# Editing a nanobody against a cyanobacterial RelE/ParE toxin

A lone arginine supplies the only positive charge on this site, among acidic, polar and hydrophobic side chains that lie mostly on helices. The target is a type II toxin-antitoxin system RelE/ParE family toxin from Cyanophyceae, possibly one domain of it, and the binder is a 112-residue nanobody. All structures and binding effects described here were computed, and none was measured.

Target sequence: MKYVFHPEALTEYAEAVQYYTGQRVEIAQAFINAIEDTVYRIRESPTRYAVIDDDVRRCMARKFPYGILYTIEQDYILILAVMHCSREPGYWKSRK

Starting nanobody: EVQLVESGGGLVQAGGSLRLSCVASGITLSNVAIAWYRQPPGNERDWVATIIADKTAYADSVKGRFTVSRDNAKNTLYLQMNSLEPEDTATYYCWDLGNRIWGQGTLVTVSS

Predicted structure:
């Protein structure tokens, strides 16, 4: 199934990569791989992961404190957020 | 349909430079995370660099020598490779991380 990042979700992803690169490049690579794996799992089984609000679903990344928030549209998946677990719930609602 | 077409490879002497291009169709590169990988002869594909929005990350083996950039008007990803070493010999691929789409690749051969 096709997918796109909401512009703000892509920015969050990029900022997280920059954060981990500042620690160690190996950690940033592991983070990228974890997000890639999470997006792949969503695309493989879009309805497998729990709805958390209305039509928004969340799939947790492995090994990192991030969740991918997404919606299933008519013919694509919209990635609404690359959300650190410490962020306030619902900050992404305006992205719908 | 999503297509990624790499070009710009060739034979270059050690210490030289090349710029690779990846022209995308069916996606808008500014809306996705996209990467360069390389496959040395007889080996597995290795990550080289990723660009996400306006941020970049590089493998340690290429940091300081390679620069990834994107031209949104041309929907084209670039890899500027400087100070090339024989160990950089590989087929270079662009990769859309989420769609899991590879291009055909472009061969870079670095001679000593």
């Amino acid at each position: 199934m096709k997918y796109v990042f909401h512009p703000e979700a892509l920015t969050e992803y990029a900022e997280a990569v920059q954060y981990y690169t500042g620690q160690r490049v190996e950690i940033a690579q592991a983070f990228i791989n974890a997000i890639e794996d999470t997006v792949y799992r969503i695309r493989e089984s879009p309805t497998r992961y729990a709805v958390i609000d209305d039509d928004v679903r969340r799939c947790m990344a492995r090994k990192f404190p991030y969740g991918i928030l997404y919606t299933i549209e008519q013919d694509y998946i919209l990635i609404l957020a690359v959300m650190h677990c410490s962020r306030e719930p619902g900050y992404w609602k305006s992205r719908k | 349909e999503v297509q990624l077409v790499e070009s710009g490879g060739g034979l270059v002497q050690a210490g030289g430079s090349l710029r690779l291009s990846c022209v995308a169709s069916g996606i808008t590169l500014s809306n996705v995370a996209i990467a360069w990988y390389r496959q040395p002869p007889g080996n597995e594909r290795d990550w080289v660099a990723t660009i996400i929005a306006d941020k970049t990350a590089y493998a340690d083996s290429v940091k300081g020598r390679f620069t990834v950039s994107r031209d949104n008007a041309k929907n084209t990803l670039y890899l500027q490779m400087n100070s090339l070493e024989p160990e950089d010999t590989a087929t270079y691929y662009c990769w859309d991380l989420g769609n899991r789409i590879w291009g055909q690749g472009t061969l870079v051969t670095v001679s000593s």

Residues are numbered sequentially along each chain, without an antibody numbering scheme. A script chose the edits, all in the nanobody, and each variant was compared with the parent, the best design up to that point. The starting design had no reliably modelled position on the toxin.

## Lys55→Gly/Asn99→His/Arg100→Asn

Predicted binding was weaker with these edits, which removed a positive charge each from CDR2 and CDR3 and put a histidine in CDR3. Neither design docked convincingly, so there were no contacts to explain the difference. The starting design remained the parent.

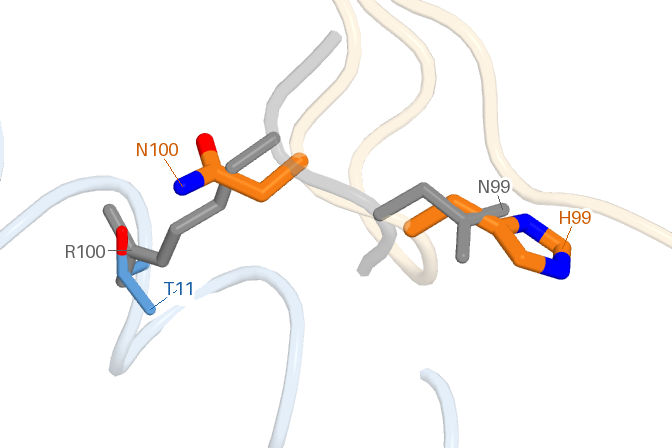
Arg100→Asn and Asn99→His near toxin Thr11, with the old binder laid onto the new pose, old side chains gray, new ones orange and target residues blue. The close-ups each come from a single predicted structure, whose polar contacts are dashed; the text follows the consensus of the predictions, so the two can differ.

## Leu97→Tyr/Asn99→Gln

This CDR3 pair was predicted to bind far more tightly, and a well-defined complex appeared. Tyr97 lay against the toxin's Ile32 and Glu36 and hydrogen-bonded to its Gln29, while Gln99 only grazed the toxin's Tyr3 and Arg43.

Tyrosine offers a broad ring and a polar tip, which plausibly suits a patch where hydrophobic and polar side chains meet, although the two edits were not tested separately. This variant became the parent.

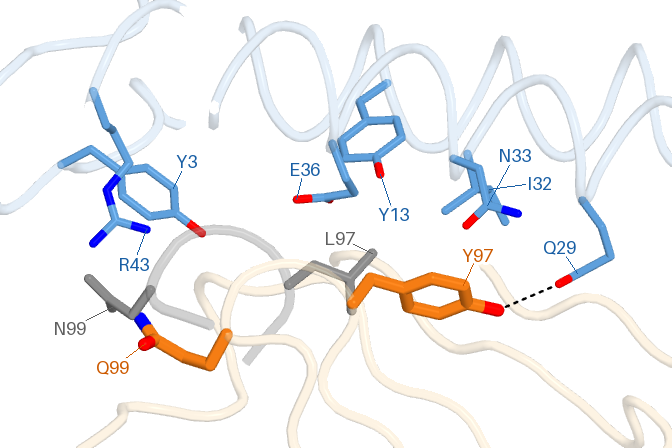
Leu97→Tyr and Asn99→Gln with toxin Tyr3, Gln29, Ile32, Glu36 and Arg43.

## Ser30→Trp/Ala33→Tyr/Tyr97→Gln

Predicted affinity decreased sharply, and the model no longer settled on a binding position. In the parent's CDR1, Ser30 had brushed toxin Leu10 and Ala33 had rested on toxin Tyr13. Large rings there may have crowded the interface, just as glutamine removed the ring that lay on toxin Ile32 and Glu36. The parent was kept.

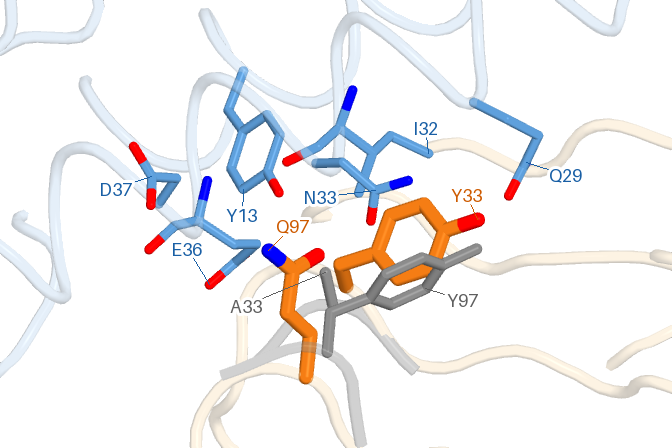
Tyr97→Gln and Ala33→Tyr, laid onto the parent's pose, with toxin Tyr13, Gln29, Ile32 and Glu36.

## Ala33→Gly/Ala57→Val/Tyr58→Asp

Together, these edits were expected to enhance affinity. In CDR2, Ala57 had reached only toxin Thr21, whereas Val57 also met Val17 and Val25, so its extra methyl groups may have filled out a largely hydrophobic patch. Position 58 stayed marginal, trading a light touch on toxin Thr21 for one on Val25. Gly33 gave up toxin Tyr13 and hardly reached Glu36.

Elsewhere, the nanobody's Ile52 exchanged toxin Val17 for Ile32, Gln99 gained a hydrogen bond to toxin Arg43, and Tyr97 lost its bond to toxin Gln29. All three edits were carried forward.

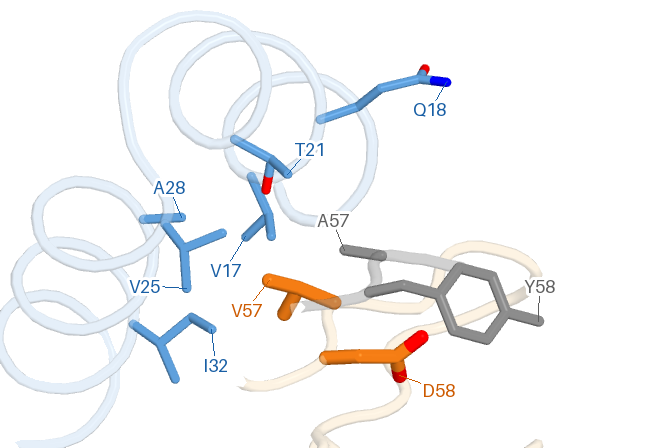
Ala57→Val and Tyr58→Asp with toxin Val17, Thr21 and Val25.

## Gly33→Glu/Tyr97→His/Gly98→His

This variant was predicted to bind much worse and could not be placed with confidence. Glu33 put an acid where glycine had skimmed toxin Glu36, inviting repulsion. His97 offered a smaller, more polar ring to toxin Ile32, and His98 added bulk where glycine's backbone had hydrogen-bonded to toxin Arg43. Any of these could have contributed, and none was retained.

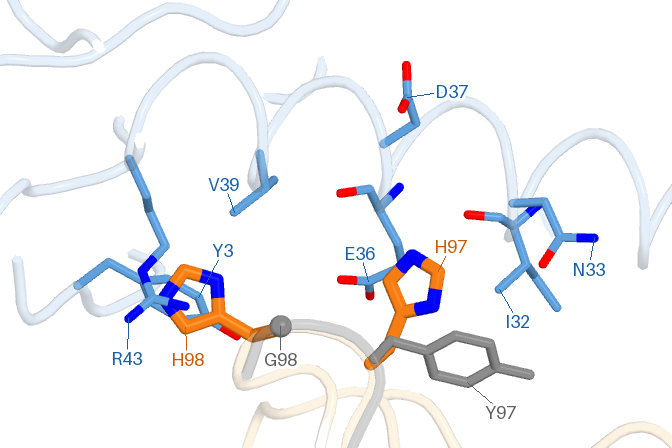
Tyr97→His and Gly98→His, laid onto the parent's pose, with toxin Ile32, Glu36 and Arg43.

## Asn31→Thr/Gly33→Ala/Gln99→Asn

Predicted affinity increased with this set, which returned positions 33 and 99 to their starting residues. Ala33 again sat against toxin Tyr13, and Ile52 recovered toxin Val17. Asn99 kept the hydrogen bond to toxin Arg43 despite its shorter reach. In CDR1, Thr31 lightly touched toxin Phe5 and Leu10, as asparagine had, and also Val4.

The regained nonpolar packing is a reasonable explanation, though no edit was isolated. This variant became the parent.

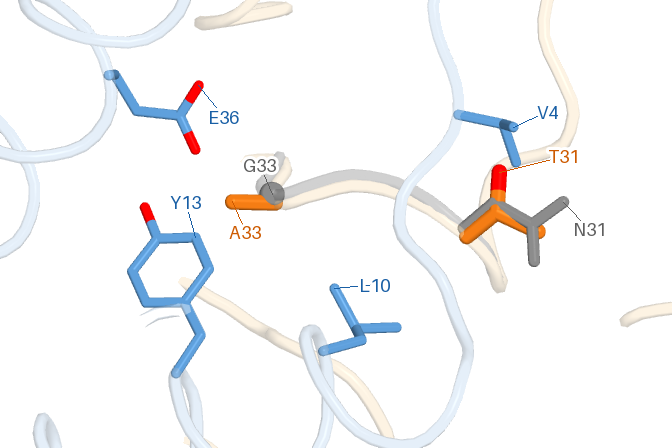
Asn31→Thr and Gly33→Ala with toxin Val4, Leu10, Tyr13 and Glu36.

## Thr31→Tyr/Ala33→Ile/Tyr97→Lys

Predicted binding was far weaker, despite several new contacts. Tyr31 leaned on toxin Val4 and made a backbone-to-backbone hydrogen bond with Phe5. Ile33 reached beyond toxin Tyr13 to Phe5 and Glu36, while Lys97 left toxin Ile32 and lay along Asn33, Glu36 and Asp37.

CDR2, meanwhile, lost its packing on toxin Leu10 and Thr21 and a backbone hydrogen bond to Gln18. The gains in CDR1 may have come at the price of unseating that loop. The parent stayed.

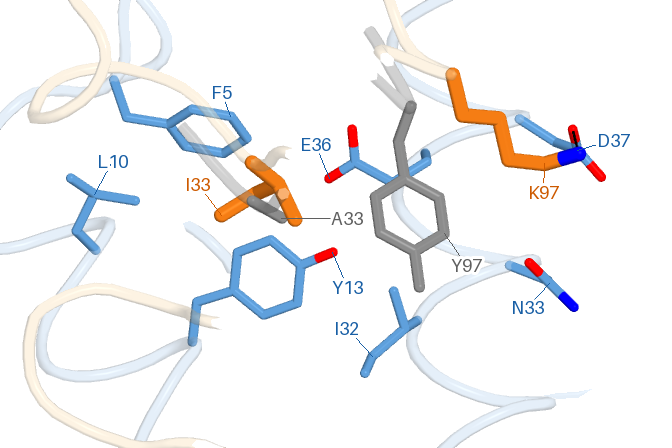
Tyr97→Lys and Ala33→Ile with toxin Phe5, Tyr13, Ile32, Glu36 and Asp37.

## Tyr97→Asn/Gly98→Glu/Arg100→Tyr

Rewriting CDR3 this way was expected to reduce affinity greatly, and it left no dependable model of the complex. The parent's Arg100 had formed a salt bridge with toxin Asp37 and lain against Tyr40. Removing its charge while adding Glu98 probably suited the toxin's acidic Glu36 and Asp37 poorly, and Asn97 had little surface to offer toxin Ile32. The edits were dropped.

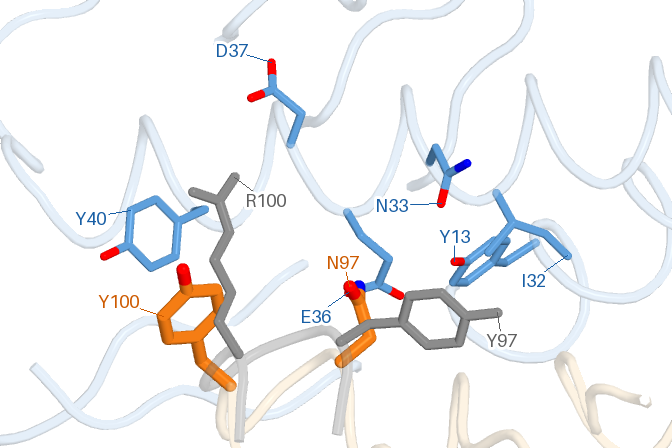
Arg100→Tyr and Tyr97→Asn, laid onto the parent's pose, with toxin Ile32, Glu36, Asp37 and Tyr40.

## Asp58→Val/Arg100→Val

The two valines were predicted to bind more weakly than the parent. Val58 grazed toxin Val25 just as aspartate had. Val100, short and uncharged, lost the salt bridge to toxin Asp37 and kept only a faint touch on Tyr40, which makes it the likelier cause.

New contacts from nanobody Asp60 to toxin Val25 and from Asp96 to toxin Tyr3 apparently did not compensate, and the parent was retained.

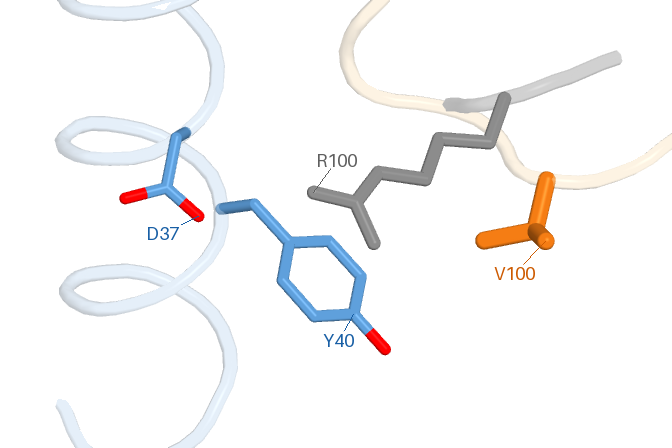
Arg100→Val with toxin Asp37 and Tyr40.

## Ala33→Leu/Tyr97→Phe/Arg100→Tyr

A large drop in predicted affinity followed. Phe97 still covered toxin Ile32 and Glu36, and Leu33 met Glu36 as well as Tyr13. Tyr100 kept the packing on toxin Tyr40 but could not form a salt bridge with Asp37.

In CDR2, both Thr50 and Ile52 came away from toxin Ile32, perhaps displaced by the larger residue at 33. With so much changing, the cost of losing the hydroxyl at 97 remained unknown. The parent was unchanged.

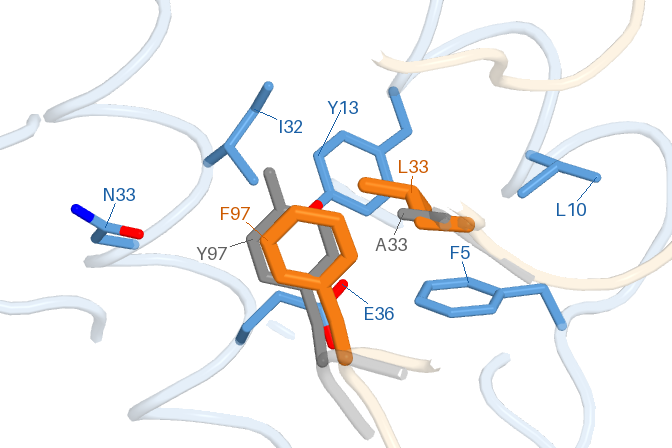
Tyr97→Phe and Ala33→Leu with toxin Tyr13, Ile32 and Glu36.

## Val32→Asp/Lys55→Asn

This pair was predicted to bind far worse. In CDR1, Asp32 replaced valine's packing on toxin Tyr3 with a hydrogen bond, while in CDR2 Asn55 kept lysine's contacts with toxin Ala14 and Gln18.

Ala33 slipped from toxin Tyr13 to Glu36, and Ile52 lost toxin Leu10 and Ala14. One hydrogen bond was probably a poor trade for that nonpolar packing, especially as a charged group is costly to remove from water. Neither edit was kept.

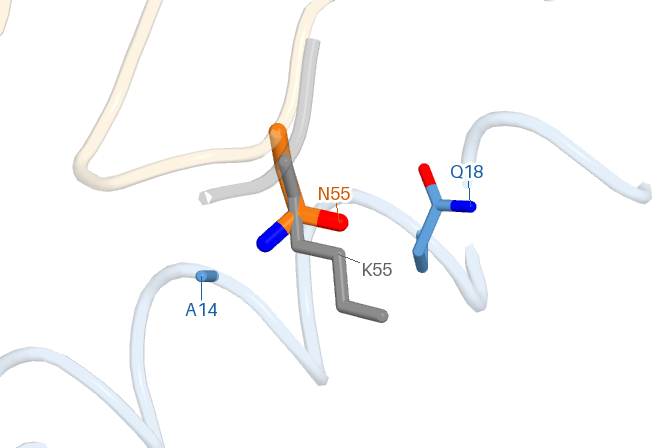
Lys55→Asn with toxin Ala14 and Gln18.

## Ala33→Ser/Thr50→Ile/Asp58→Thr

Predicted binding was much weaker here. Ser33 hydrogen-bonded to toxin Glu36 in place of alanine's packing on Tyr13. Ile50 met toxin Ile32 as threonine had, but nearby Ile52 lost its hold on that residue, and Thr58 remained barely in reach of toxin Val25.

Again a polar contact was gained while hydrophobic ones were lost, which may explain the decline. The parent stood.

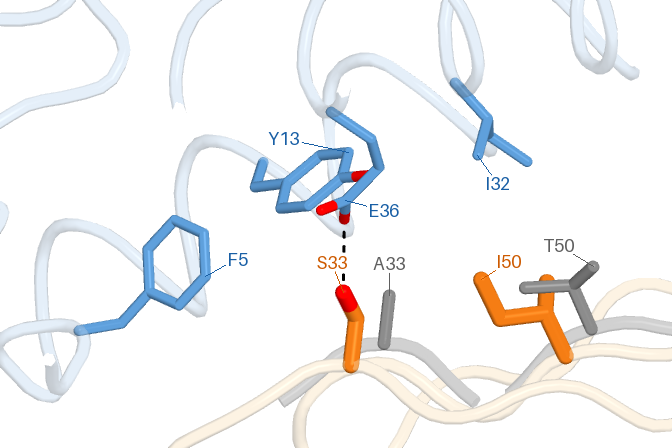
Ala33→Ser and Thr50→Ile with toxin Tyr13, Ile32 and Glu36.

## Tyr97→Leu/Gly98→Leu/Arg100→Asn

With these CDR3 edits, predicted affinity decreased steeply and the binding position became uncertain. The loop gave up both the ring that had covered toxin Ile32 and Glu36 and the charge that had paired with Asp37. Leu98 may also have hindered the backbone's approach to toxin Arg43, since glycine allows conformations that other residues do not. The variant was set aside.

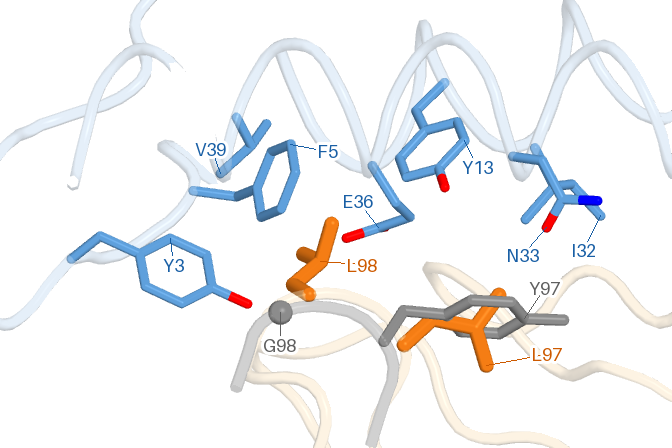
Gly98→Leu and Tyr97→Leu, laid onto the parent's pose, with toxin Tyr3, Ile32 and Glu36.

## Ser30→Thr/Val32→Leu/Tyr97→His

This combination was predicted to bind much more weakly. Thr30 and Leu32 reproduced the old contacts with toxin Leu10 and Tyr3, respectively. His97 held on to toxin Glu36 but no longer reached Ile32.

Ile52 also lost toxin Ile32 and Ala14, and Ala33 moved from toxin Tyr13 to Glu36. That thinning of the hydrophobic center seems to have outweighed new CDR2 contacts with toxin Gln18 and Val25. The parent was kept.

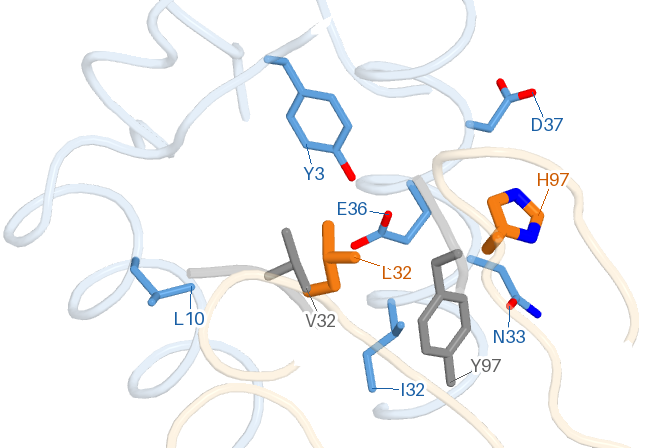
Tyr97→His and Val32→Leu with toxin Tyr3, Ile32 and Glu36.

## Val32→Ile/Ala53→Asn/Arg100→Asn

These edits were expected to reduce affinity severely, and no trustworthy docking emerged. Ile32 enlarged the nanobody side chain that had rested on toxin Tyr3, and Asn53 put a polar amide where a CDR2 methyl group had met toxin Leu10. Asn100 lacked arginine's charge and reach toward toxin Asp37. Their separate effects could not be untangled, and none was carried forward.

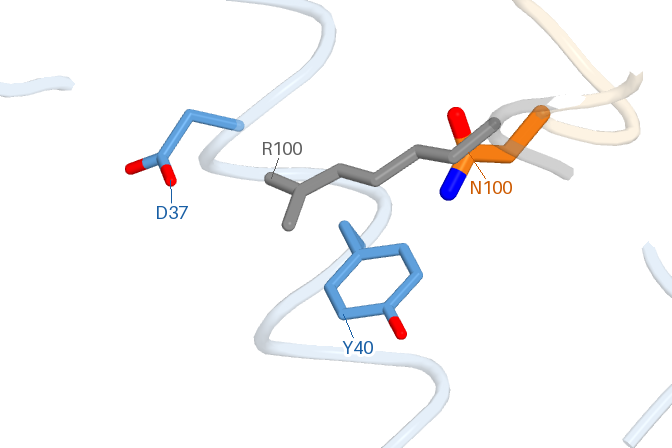
Arg100→Asn, laid onto the parent's pose, with toxin Asp37 and Tyr40.

## Ser30→Ile/Val57→Trp/Asn99→Ile

Predicted affinity was essentially unchanged. Trp57 kept valine's contacts with toxin Val17 and Thr21, added Ala14 and Gln18, and hydrogen-bonded to Gln18. Ile99 traded the bond to toxin Arg43 for packing on Tyr3, while Ile30, like serine, only brushed toxin Leu10.

Hydrogen bonds appeared from Asp96 to toxin Tyr3 and from the Gly98 backbone to toxin Glu36. However, Thr50 and Ile52 lost toxin Ile32, and Ile52 also lost Val17. Gains and losses may have cancelled, and the parent stayed.

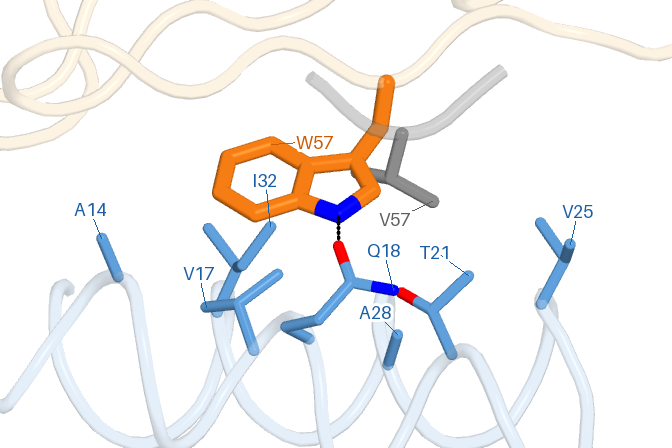
Val57→Trp with toxin Ala14, Val17, Gln18 and Thr21.

## What this toxin wants from a binder

The best design was the one produced by Asn31→Thr/Gly33→Ala/Gln99→Asn. It differed from the start by Asn31→Thr/Ala57→Val/Tyr58→Asp/Leu97→Tyr, had a confidently modelled interface, and was predicted to bind far more tightly.

Final nanobody: EVQLVESGGGLVQAGGSLRLSCVASGITLSTVAIAWYRQPPGNERDWVATIIADKTVDADSVKGRFTVSRDNAKNTLYLQMNSLEPEDTATYYCWDYGNRIWGQGTLVTVSS

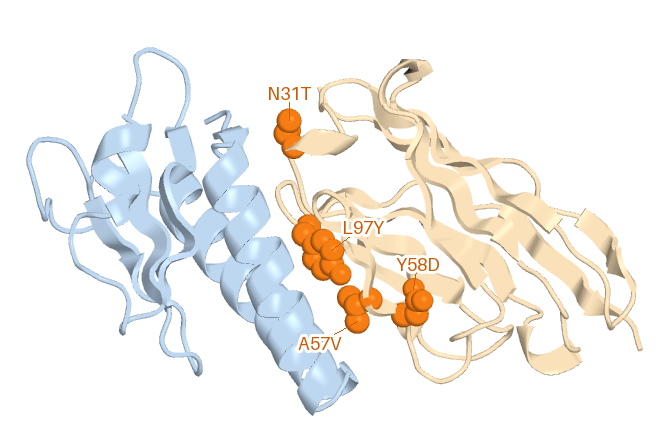
The whole final complex, with the toxin pale blue, the nanobody pale orange and side chains that differ from the start as orange spheres.

The predictions favored close nonpolar packing at the center. Nanobody Ile52 spanned toxin Leu10, Tyr13, Ala14, Val17 and Ile32, supported by Thr50 on Ile32, Ala53 on Leu10 and Val57 on Val17 and Thr21. In CDR1, they favored valine at 32 against toxin Tyr3 and a small alanine at 33 against Tyr13. Framework Trp47 covered toxin Val25 and Gln29, while Asp60 sat near the like-charged toxin Glu26, a possible repulsion that no edit addressed.

In CDR3, the predictions favored tyrosine at 97 over toxin Ile32 and Glu36, glycine at 98 with its backbone bonded to Arg43, and arginine at 100 for Asp37 and Tyr40. Positions 30, 57 and 99 looked more accommodating.

Because edits always came in groups, these preferences are inferences. Still, the predictions argued against anything larger than alanine at 33, replacing Tyr97 or Gly98, removing the charge at 100, and adding hydrogen bonds at the expense of the hydrophobic center.